# Reading a nanobody interface with a DUF86 protein

Target, a DUF86 domain-containing protein from Pseudomonadota: MKRHARRVPERIQDVLEAIGNIAADTQGMTEGEFLADGKTQRAVIESLIVMGEAANRIMRMDPGLEQTAPALWQHFRDAYDMRIILTHEYFRVDAALVWATVQHDLPAFKSELLRS

Starting nanobody: QVQLVETGGGLVQPGGSLRLSCTASGFTIGSYAMNWVRQAPGKGLEWLSGIRSRGDIGSYADSVKGRFTISRDNAKNTLYLQMNSLQPDDTAVYFCARGAYNFPVGSVDLLDYWGQGTQVTVSS

Modelled complex:
């Protein structure tokens, strides 16, 4: 078996773990509580950065996913773009938009990952 | 060819409302973060609002929060800015711009394609 092909499932687990950590860190919070909680914001942002790096590695290792699973591919693209923004433009990122990503995008992303 | 064309500018009295439209061609706005920027006479560019490639939740500069609403209609490939409670210092050329990434950032530095702009004048 090829070494690179076996590493894709590991990166998918990294994404699922990051989603799980974000869910745990934001459990029971409202948007207002999140916007006032810099400690939780920093924890969530770290998990989003880890997720985006894992997404980038998956796209590089299995570029055929763009054709075979385009909805999942778009989630990987979005996660990587968010990592770029969070590492280079952190102070310009709207925390409300981070919250929206967590609440609306990540459940759909998880569902697409489990279907693959 | 990527193009962005703004319409809906004009003259309005203080307290009035306008809706700007930005029609895109050469790309699908649902695939990109889209932004509104303005330039008041004699001033620099001011980022106003952005909407990410997925969903309809917008981000806003403090100067317009609560008065302006960004939205889009992906079927018409059109971005909108609803502007309410307009004041004389909202007078500017308003630009539609495409983000380099799928997530809006409160900065003009990450905008790769721009429209020609539409003039909004709020006259007391």

The site is mostly helical. The target offers a hydrophobic patch (Met82, Ile84, Ile85, Leu97) among acidic residues (Asp78, Asp81, Glu89, Asp94, Asp105), along with Arg92 and His104. The binder reaches it through CDR2 and CDR3. Numbering runs sequentially along each chain and follows no antibody scheme.

All structures and binding outcomes here are computed predictions, not measurements. Each candidate is built on the best design so far, the incumbent, and compared with it.

## The hydrophobic patch and its charged neighbors

With p.Ser53Thr, p.Phe103Met and p.Leu110Lys in place, the binder is predicted to hold the target more loosely. In the start, binder Ser53 grazes target Asp78, Phe103 rests on target Met82, Ile85 and Leu97, and Leu110 lies against target Glu89. The candidate cannot be placed reliably, and no single change can be blamed. The start remains the incumbent.

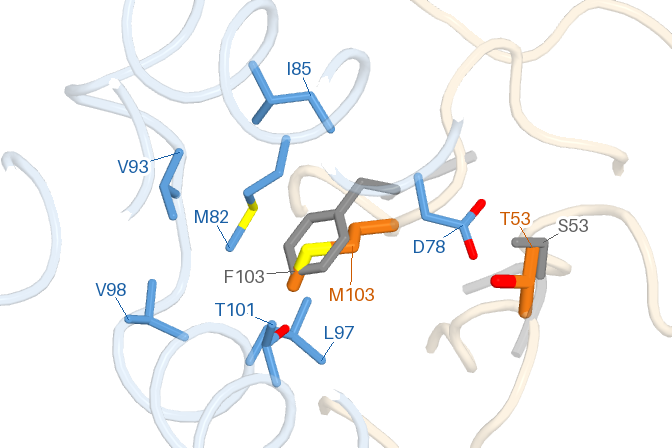
Changes p.Phe103Met and p.Ser53Thr near target Asp78, Met82, Ile85 and Leu97, with old side chains gray, new ones orange and target residues blue. Here and below, any dashes link polar atoms that lie close in one sampled model; the description keeps to bonds found in a majority of the models.

Taken on its own, p.Gly106Pro in CDR3 appears to favor binding in the model. The glycine only brushes target Arg92, whereas proline sits against it, and binder Phe103 gains contact with target Thr101. Added surface or a less flexible loop could explain the gain. This candidate becomes the incumbent.

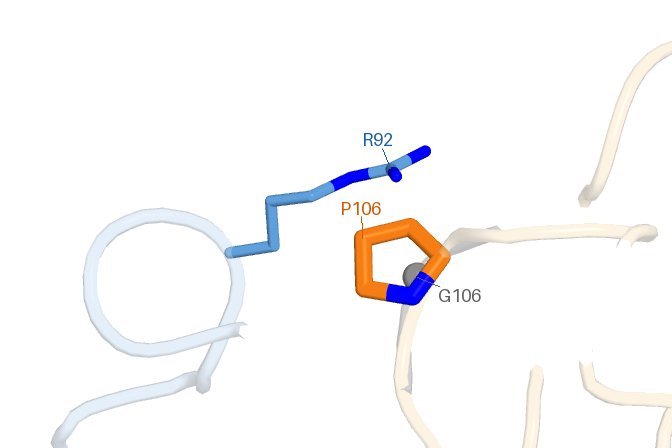
Change p.Gly106Pro beside target Arg92.

For p.Arg52Glu in CDR2, the prediction is greatly weakened binding. The arginine leans on target Leu97 and forms a salt bridge with Asp105, while the glutamate candidate has no dependable placement. Reversing the charge probably turns attraction into repulsion, and Arg52 stays.

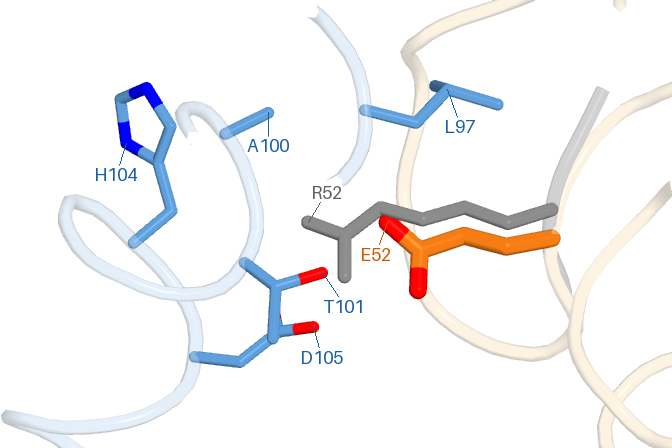
Change p.Arg52Glu near target Leu97, His104 and Asp105.

The p.Pro104Asn candidate is expected to bind far less tightly than the incumbent. This CDR3 proline lies against target Leu97, and the model cannot say with confidence where the asparagine goes. A polar amide is plausibly a poor partner for leucine, and it lacks the ring that restrains the backbone. Pro104 stays.

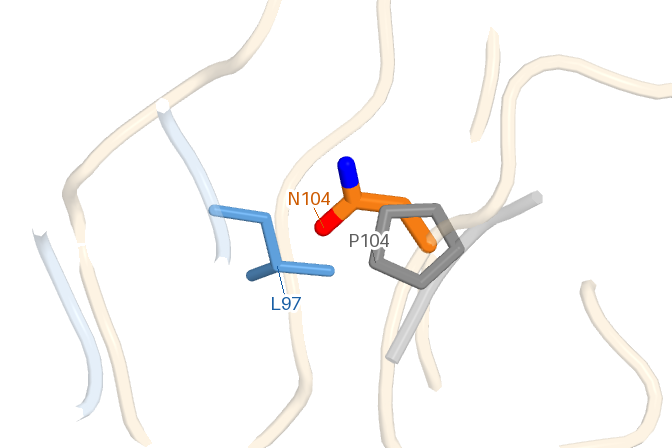
Change p.Pro104Asn beside target Leu97.

For predicted binding, p.Phe103Lys is very harmful. The incumbent's phenylalanine spans target Asp78, Met82, Ile85, Leu97 and Thr101, and the lysine candidate yields no trustworthy complex. Despite the nearby aspartate, this spot is largely nonpolar, so trading a broad ring for a charge is probably costly. The change is dropped.

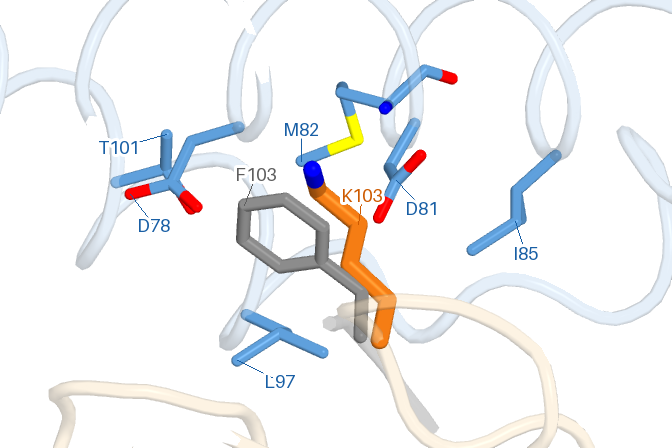
Change p.Phe103Lys, laid onto the earlier design's pose, among target Asp78, Met82, Ile85, Leu97 and Thr101.

## CDR3 around target Glu89 and Arg92

In the model, p.Leu110Asn makes the nanobody bind about the same. Leucine's packing against target Glu89 gives way to a hydrogen bond with that residue, so one interaction may compensate for the other. The incumbent keeps Leu110.

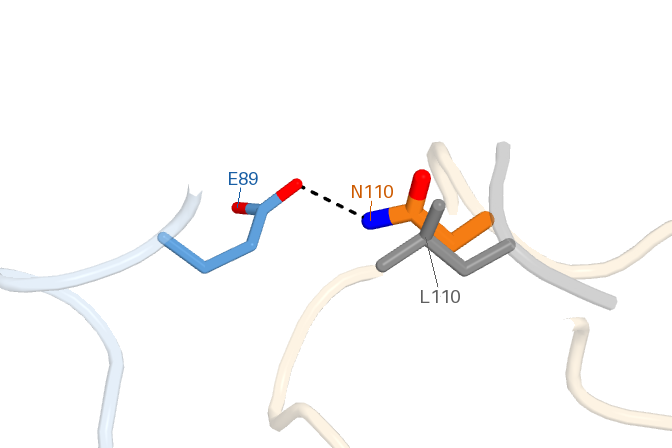
Change p.Leu110Asn beside target Glu89.

Once p.Gly58Thr, p.Pro106Ser and p.Ser107Gly are made together, predicted binding is tighter. Binder position 58, in CDR2, has no consistent target contact before or after. Ser106 only skims target Arg92, where proline rested firmly, and position 107 remains marginal. The binder also loses Ser59's hydrogen bond to target Asp94 and Tyr101's contact with target Ile84. The contacts do not explain the gain, but all three changes carry forward.

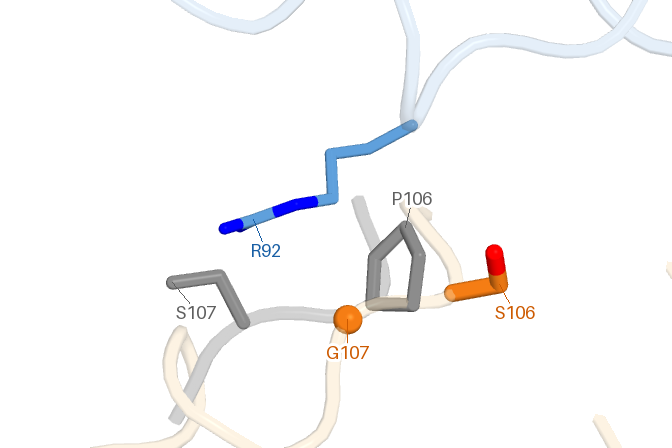
Changes p.Pro106Ser and p.Ser107Gly beside target Arg92.

By itself, p.Gly107Ser appears to strengthen modelled binding. The restored serine settles against target Arg92, which glycine hardly reaches, and binder Asp56 gains a backbone hydrogen bond with target His104. This suggests that the previous gain came from position 58, position 106 or both, in spite of Gly107. This candidate is the new incumbent.

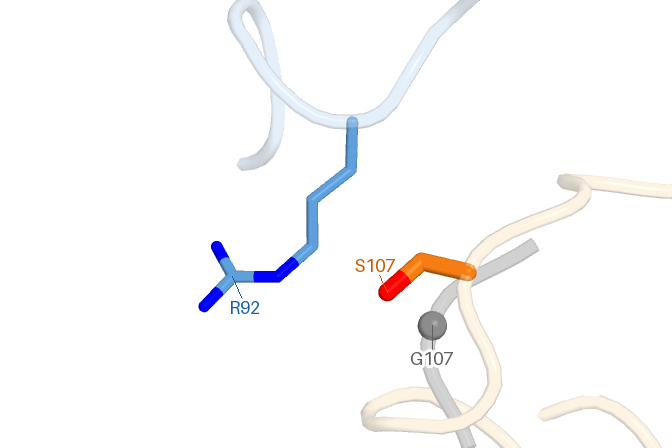
Change p.Gly107Ser beside target Arg92.

For p.Tyr101Met, p.Pro104Phe and p.Leu110His together, the computed call is much weaker binding. Binder Tyr101 contacts target Ile85 and Glu89, hydrogen bonding to the latter; methionine lies along Asp81, Ile84 and Ile85 without that bond. Binder Phe104 still meets target Leu97, but its neighbor Phe103 no longer does. His110 gives up leucine's hold on target Glu89 and Arg92. Any of these losses could matter, and a new hydrogen bond from binder Asn102 to target Asp78 does not appear to offset them. The incumbent stands.

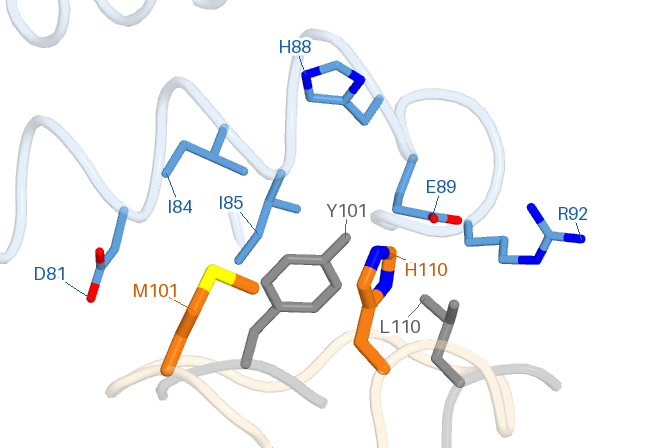
Changes p.Tyr101Met and p.Leu110His near target Asp81, Ile84, Ile85, Glu89 and Arg92.

Taken alone, p.Leu110Glu may well loosen binding greatly, according to the model. Leucine touches target Glu89 and Arg92, while glutamate keeps no stable contact. Binder Ile57, Tyr101 and Asn102 pick up contacts, but Asp56 loses its backbone bond with target His104. Since asparagine is tolerated here in an earlier incumbent, repulsion from target Glu89 is a likelier cause than polarity alone. Leu110 stays.

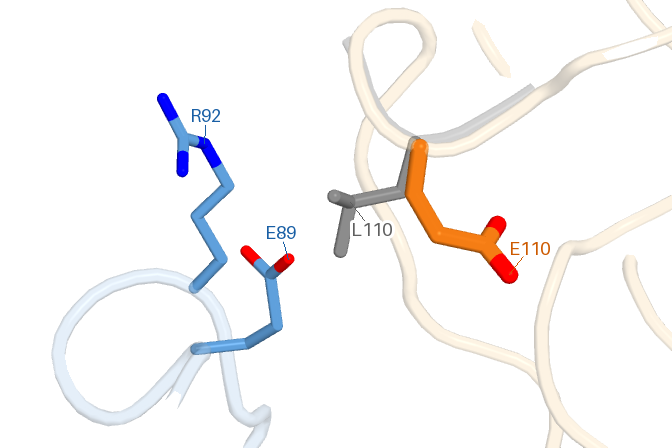
Change p.Leu110Glu near target Glu89 and Arg92.

## Across the CDR2 and CDR3 footprint

The combination of p.Arg54Lys, p.Asp56Thr and p.Ser106Asp is very damaging to predicted binding. In the incumbent, Arg54 touches target Gln74 and pairs with Asp78, Asp56 engages target His104, and Ser106 lightly brushes target Arg92 and Asp94. The candidate's binding mode is uncertain. Lysine may not reproduce arginine's geometry, or the new aspartate may repel target Asp94, but the effects cannot be separated. None of these changes is kept.

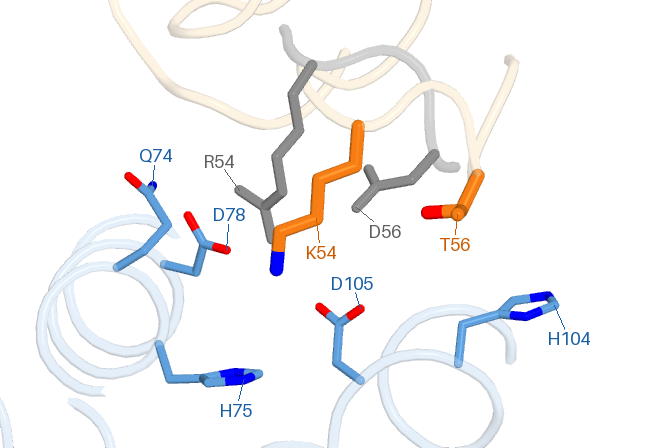
Changes p.Arg54Lys and p.Asp56Thr near target Gln74, Asp78 and His104.

The change p.Val105Pro makes the nanobody bind worse in the model. Valine sits against target Ile85 and Arg92, whereas proline only grazes Ile85 and Glu89. Binder Ile57, Ser59 and Tyr101 gain contacts, but Arg54 leaves target Gln74 and Asp56 leaves target His104. Proline may reshape CDR3 enough to shift the whole binder. Val105 stays.

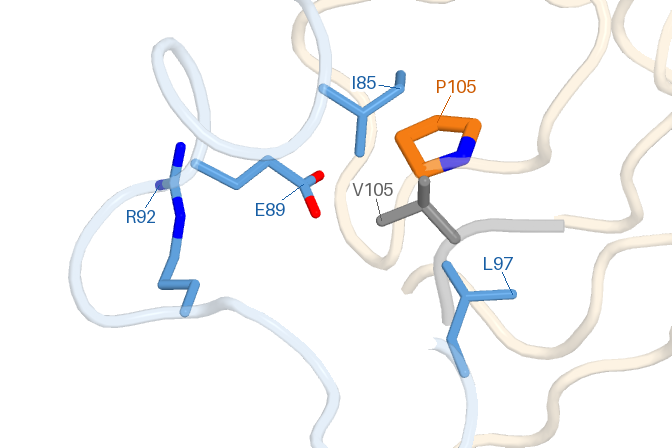
Change p.Val105Pro near target Ile85, Glu89 and Arg92.

Once p.Pro104Asn is made in the present incumbent, predicted binding is again far looser. This time the contacts are readable: asparagine scarcely reaches target Leu97, binder Phe103 loses target Leu97 and Thr101, and binder Val105 loses target Ile85. The proline, which is retained, seems to position both its neighbors.

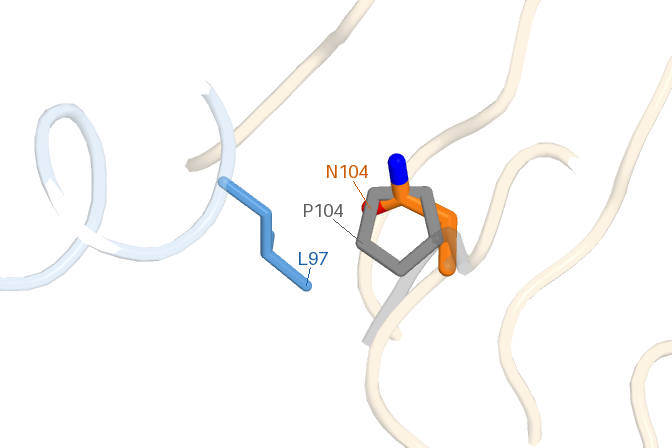
Change p.Pro104Asn with target Leu97.

On its own, p.Tyr101Arg appears to disfavor binding in the prediction. Arginine lies on target Ile84 and Ile85, giving up tyrosine's packing and hydrogen bond with Glu89 and forming no salt bridge in return. Binder Asn102 gains a bond to target Asp78, but Phe103 slips off target Leu97, and Ser107 and Leu110 off target Arg92. A complementary charge seems to be of little use without the geometry to pair it. Tyr101 stays.

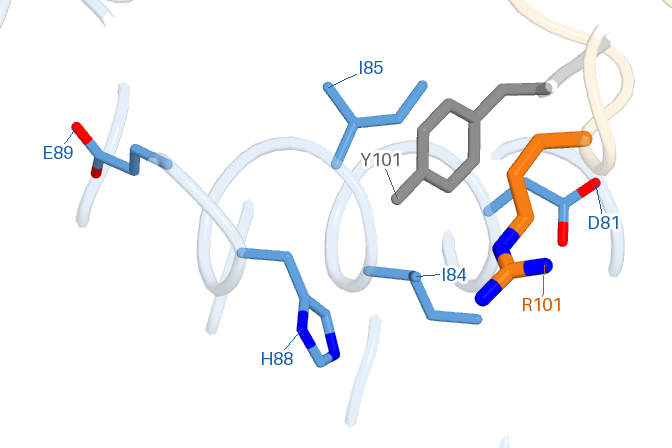
Change p.Tyr101Arg near target Asp81, Ile84, Ile85 and Glu89.

## Target His104 and the aspartates

For p.Ile57Leu in CDR2, computed binding is essentially unchanged. Leucine keeps isoleucine's contact with target His104 and adds Ala100. Binder Lys65 gains a salt bridge with target Glu31, while Phe103 loses target Thr101. The extra contacts bring no clear benefit, so the incumbent stands.

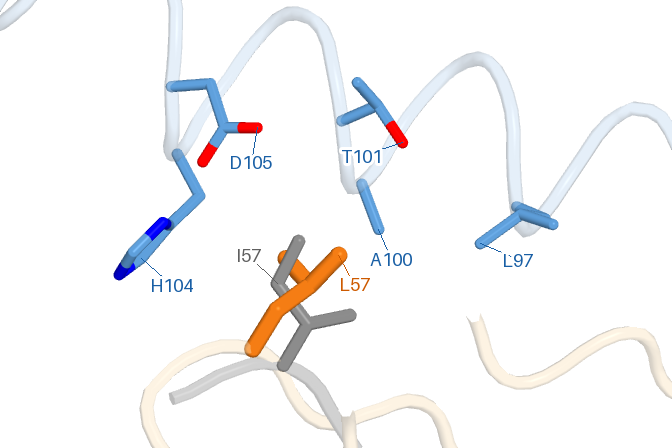
Change p.Ile57Leu near target Ala100 and His104.

A candidate carrying p.Arg52Tyr, p.Asn102Leu and p.Leu110Tyr is expected to bind much less tightly. The incumbent's Arg52 forms salt bridges with target Asp78 and Asp105, Asn102 hydrogen bonds to target Asp81, and Leu110 rests on target Glu89 and Arg92. No reliable arrangement emerges for the candidate. Stripping the aspartates of their partners is a plausible cause, though no change is isolated. All three are dropped.

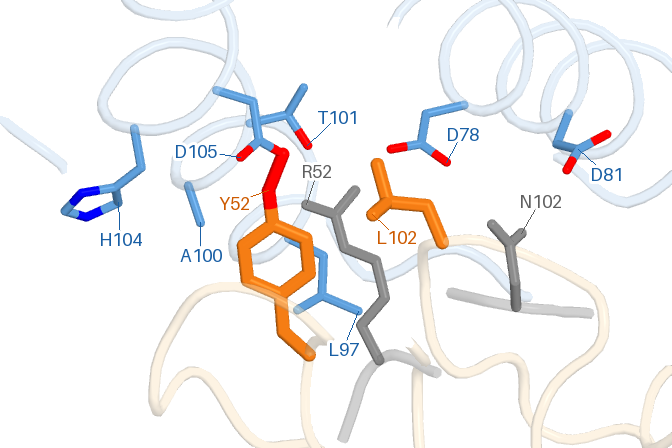
Changes p.Arg52Tyr and p.Asn102Leu near target Asp78, Asp81 and Asp105.

For predicted binding, p.Ile57Met makes little difference. Like leucine, methionine keeps target His104 and adds Ala100, while binder Phe103 loses target Thr101. The position seems to accept several hydrophobic shapes, and Ile57 stays.

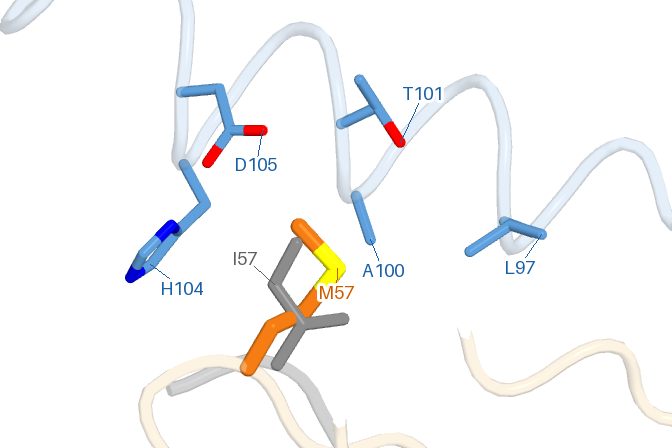
Change p.Ile57Met near target Ala100 and His104.

## The whole interface

The best design carries p.Gly58Thr and p.Gly106Ser relative to the start. It is predicted to bind far better, with a confidently modelled interface.

Its sequence: QVQLVETGGGLVQPGGSLRLSCTASGFTIGSYAMNWVRQAPGKGLEWLSGIRSRGDITSYADSVKGRFTISRDNAKNTLYLQMNSLQPDDTAVYFCARGAYNFPVSSVDLLDYWGQGTQVTVSS

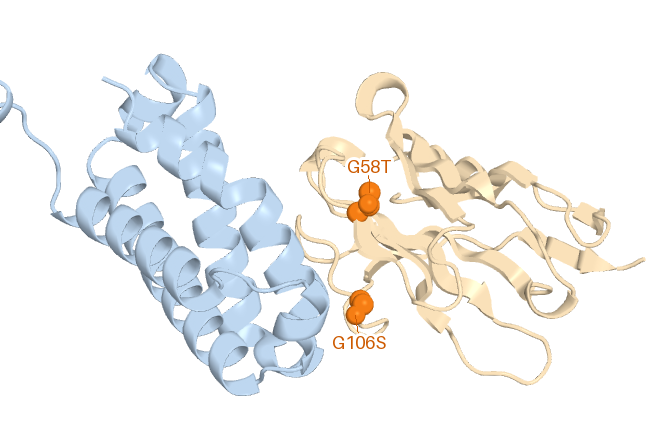
The final complex, with the target pale blue, the binder pale orange and side chains that differ from the start as orange spheres.

Against this target, the predictions favor a nonpolar CDR3 center: an aromatic Phe103 over target Met82, Ile85 and Leu97, a rigid Pro104 on target Leu97, and Val105 against target Ile85 and Arg92. Around it, they favor partners for the target's acids. Binder Arg52 and Tyr101 have the clearest support, while Arg54 and Asn102 are tested only in combinations, as is Asp56 at target His104.

Near target Arg92, the predictions prefer serine to glycine at binder position 107, and proline to glycine at 106, where serine together with Thr58 does better still. Position 57 accepts isoleucine, leucine or methionine, and position 110 accepts leucine or, in an earlier incumbent, asparagine. The changes to avoid, by these predictions, are glutamate at 52 or 110, arginine at 101, lysine at 103, asparagine at 104 and proline at 105.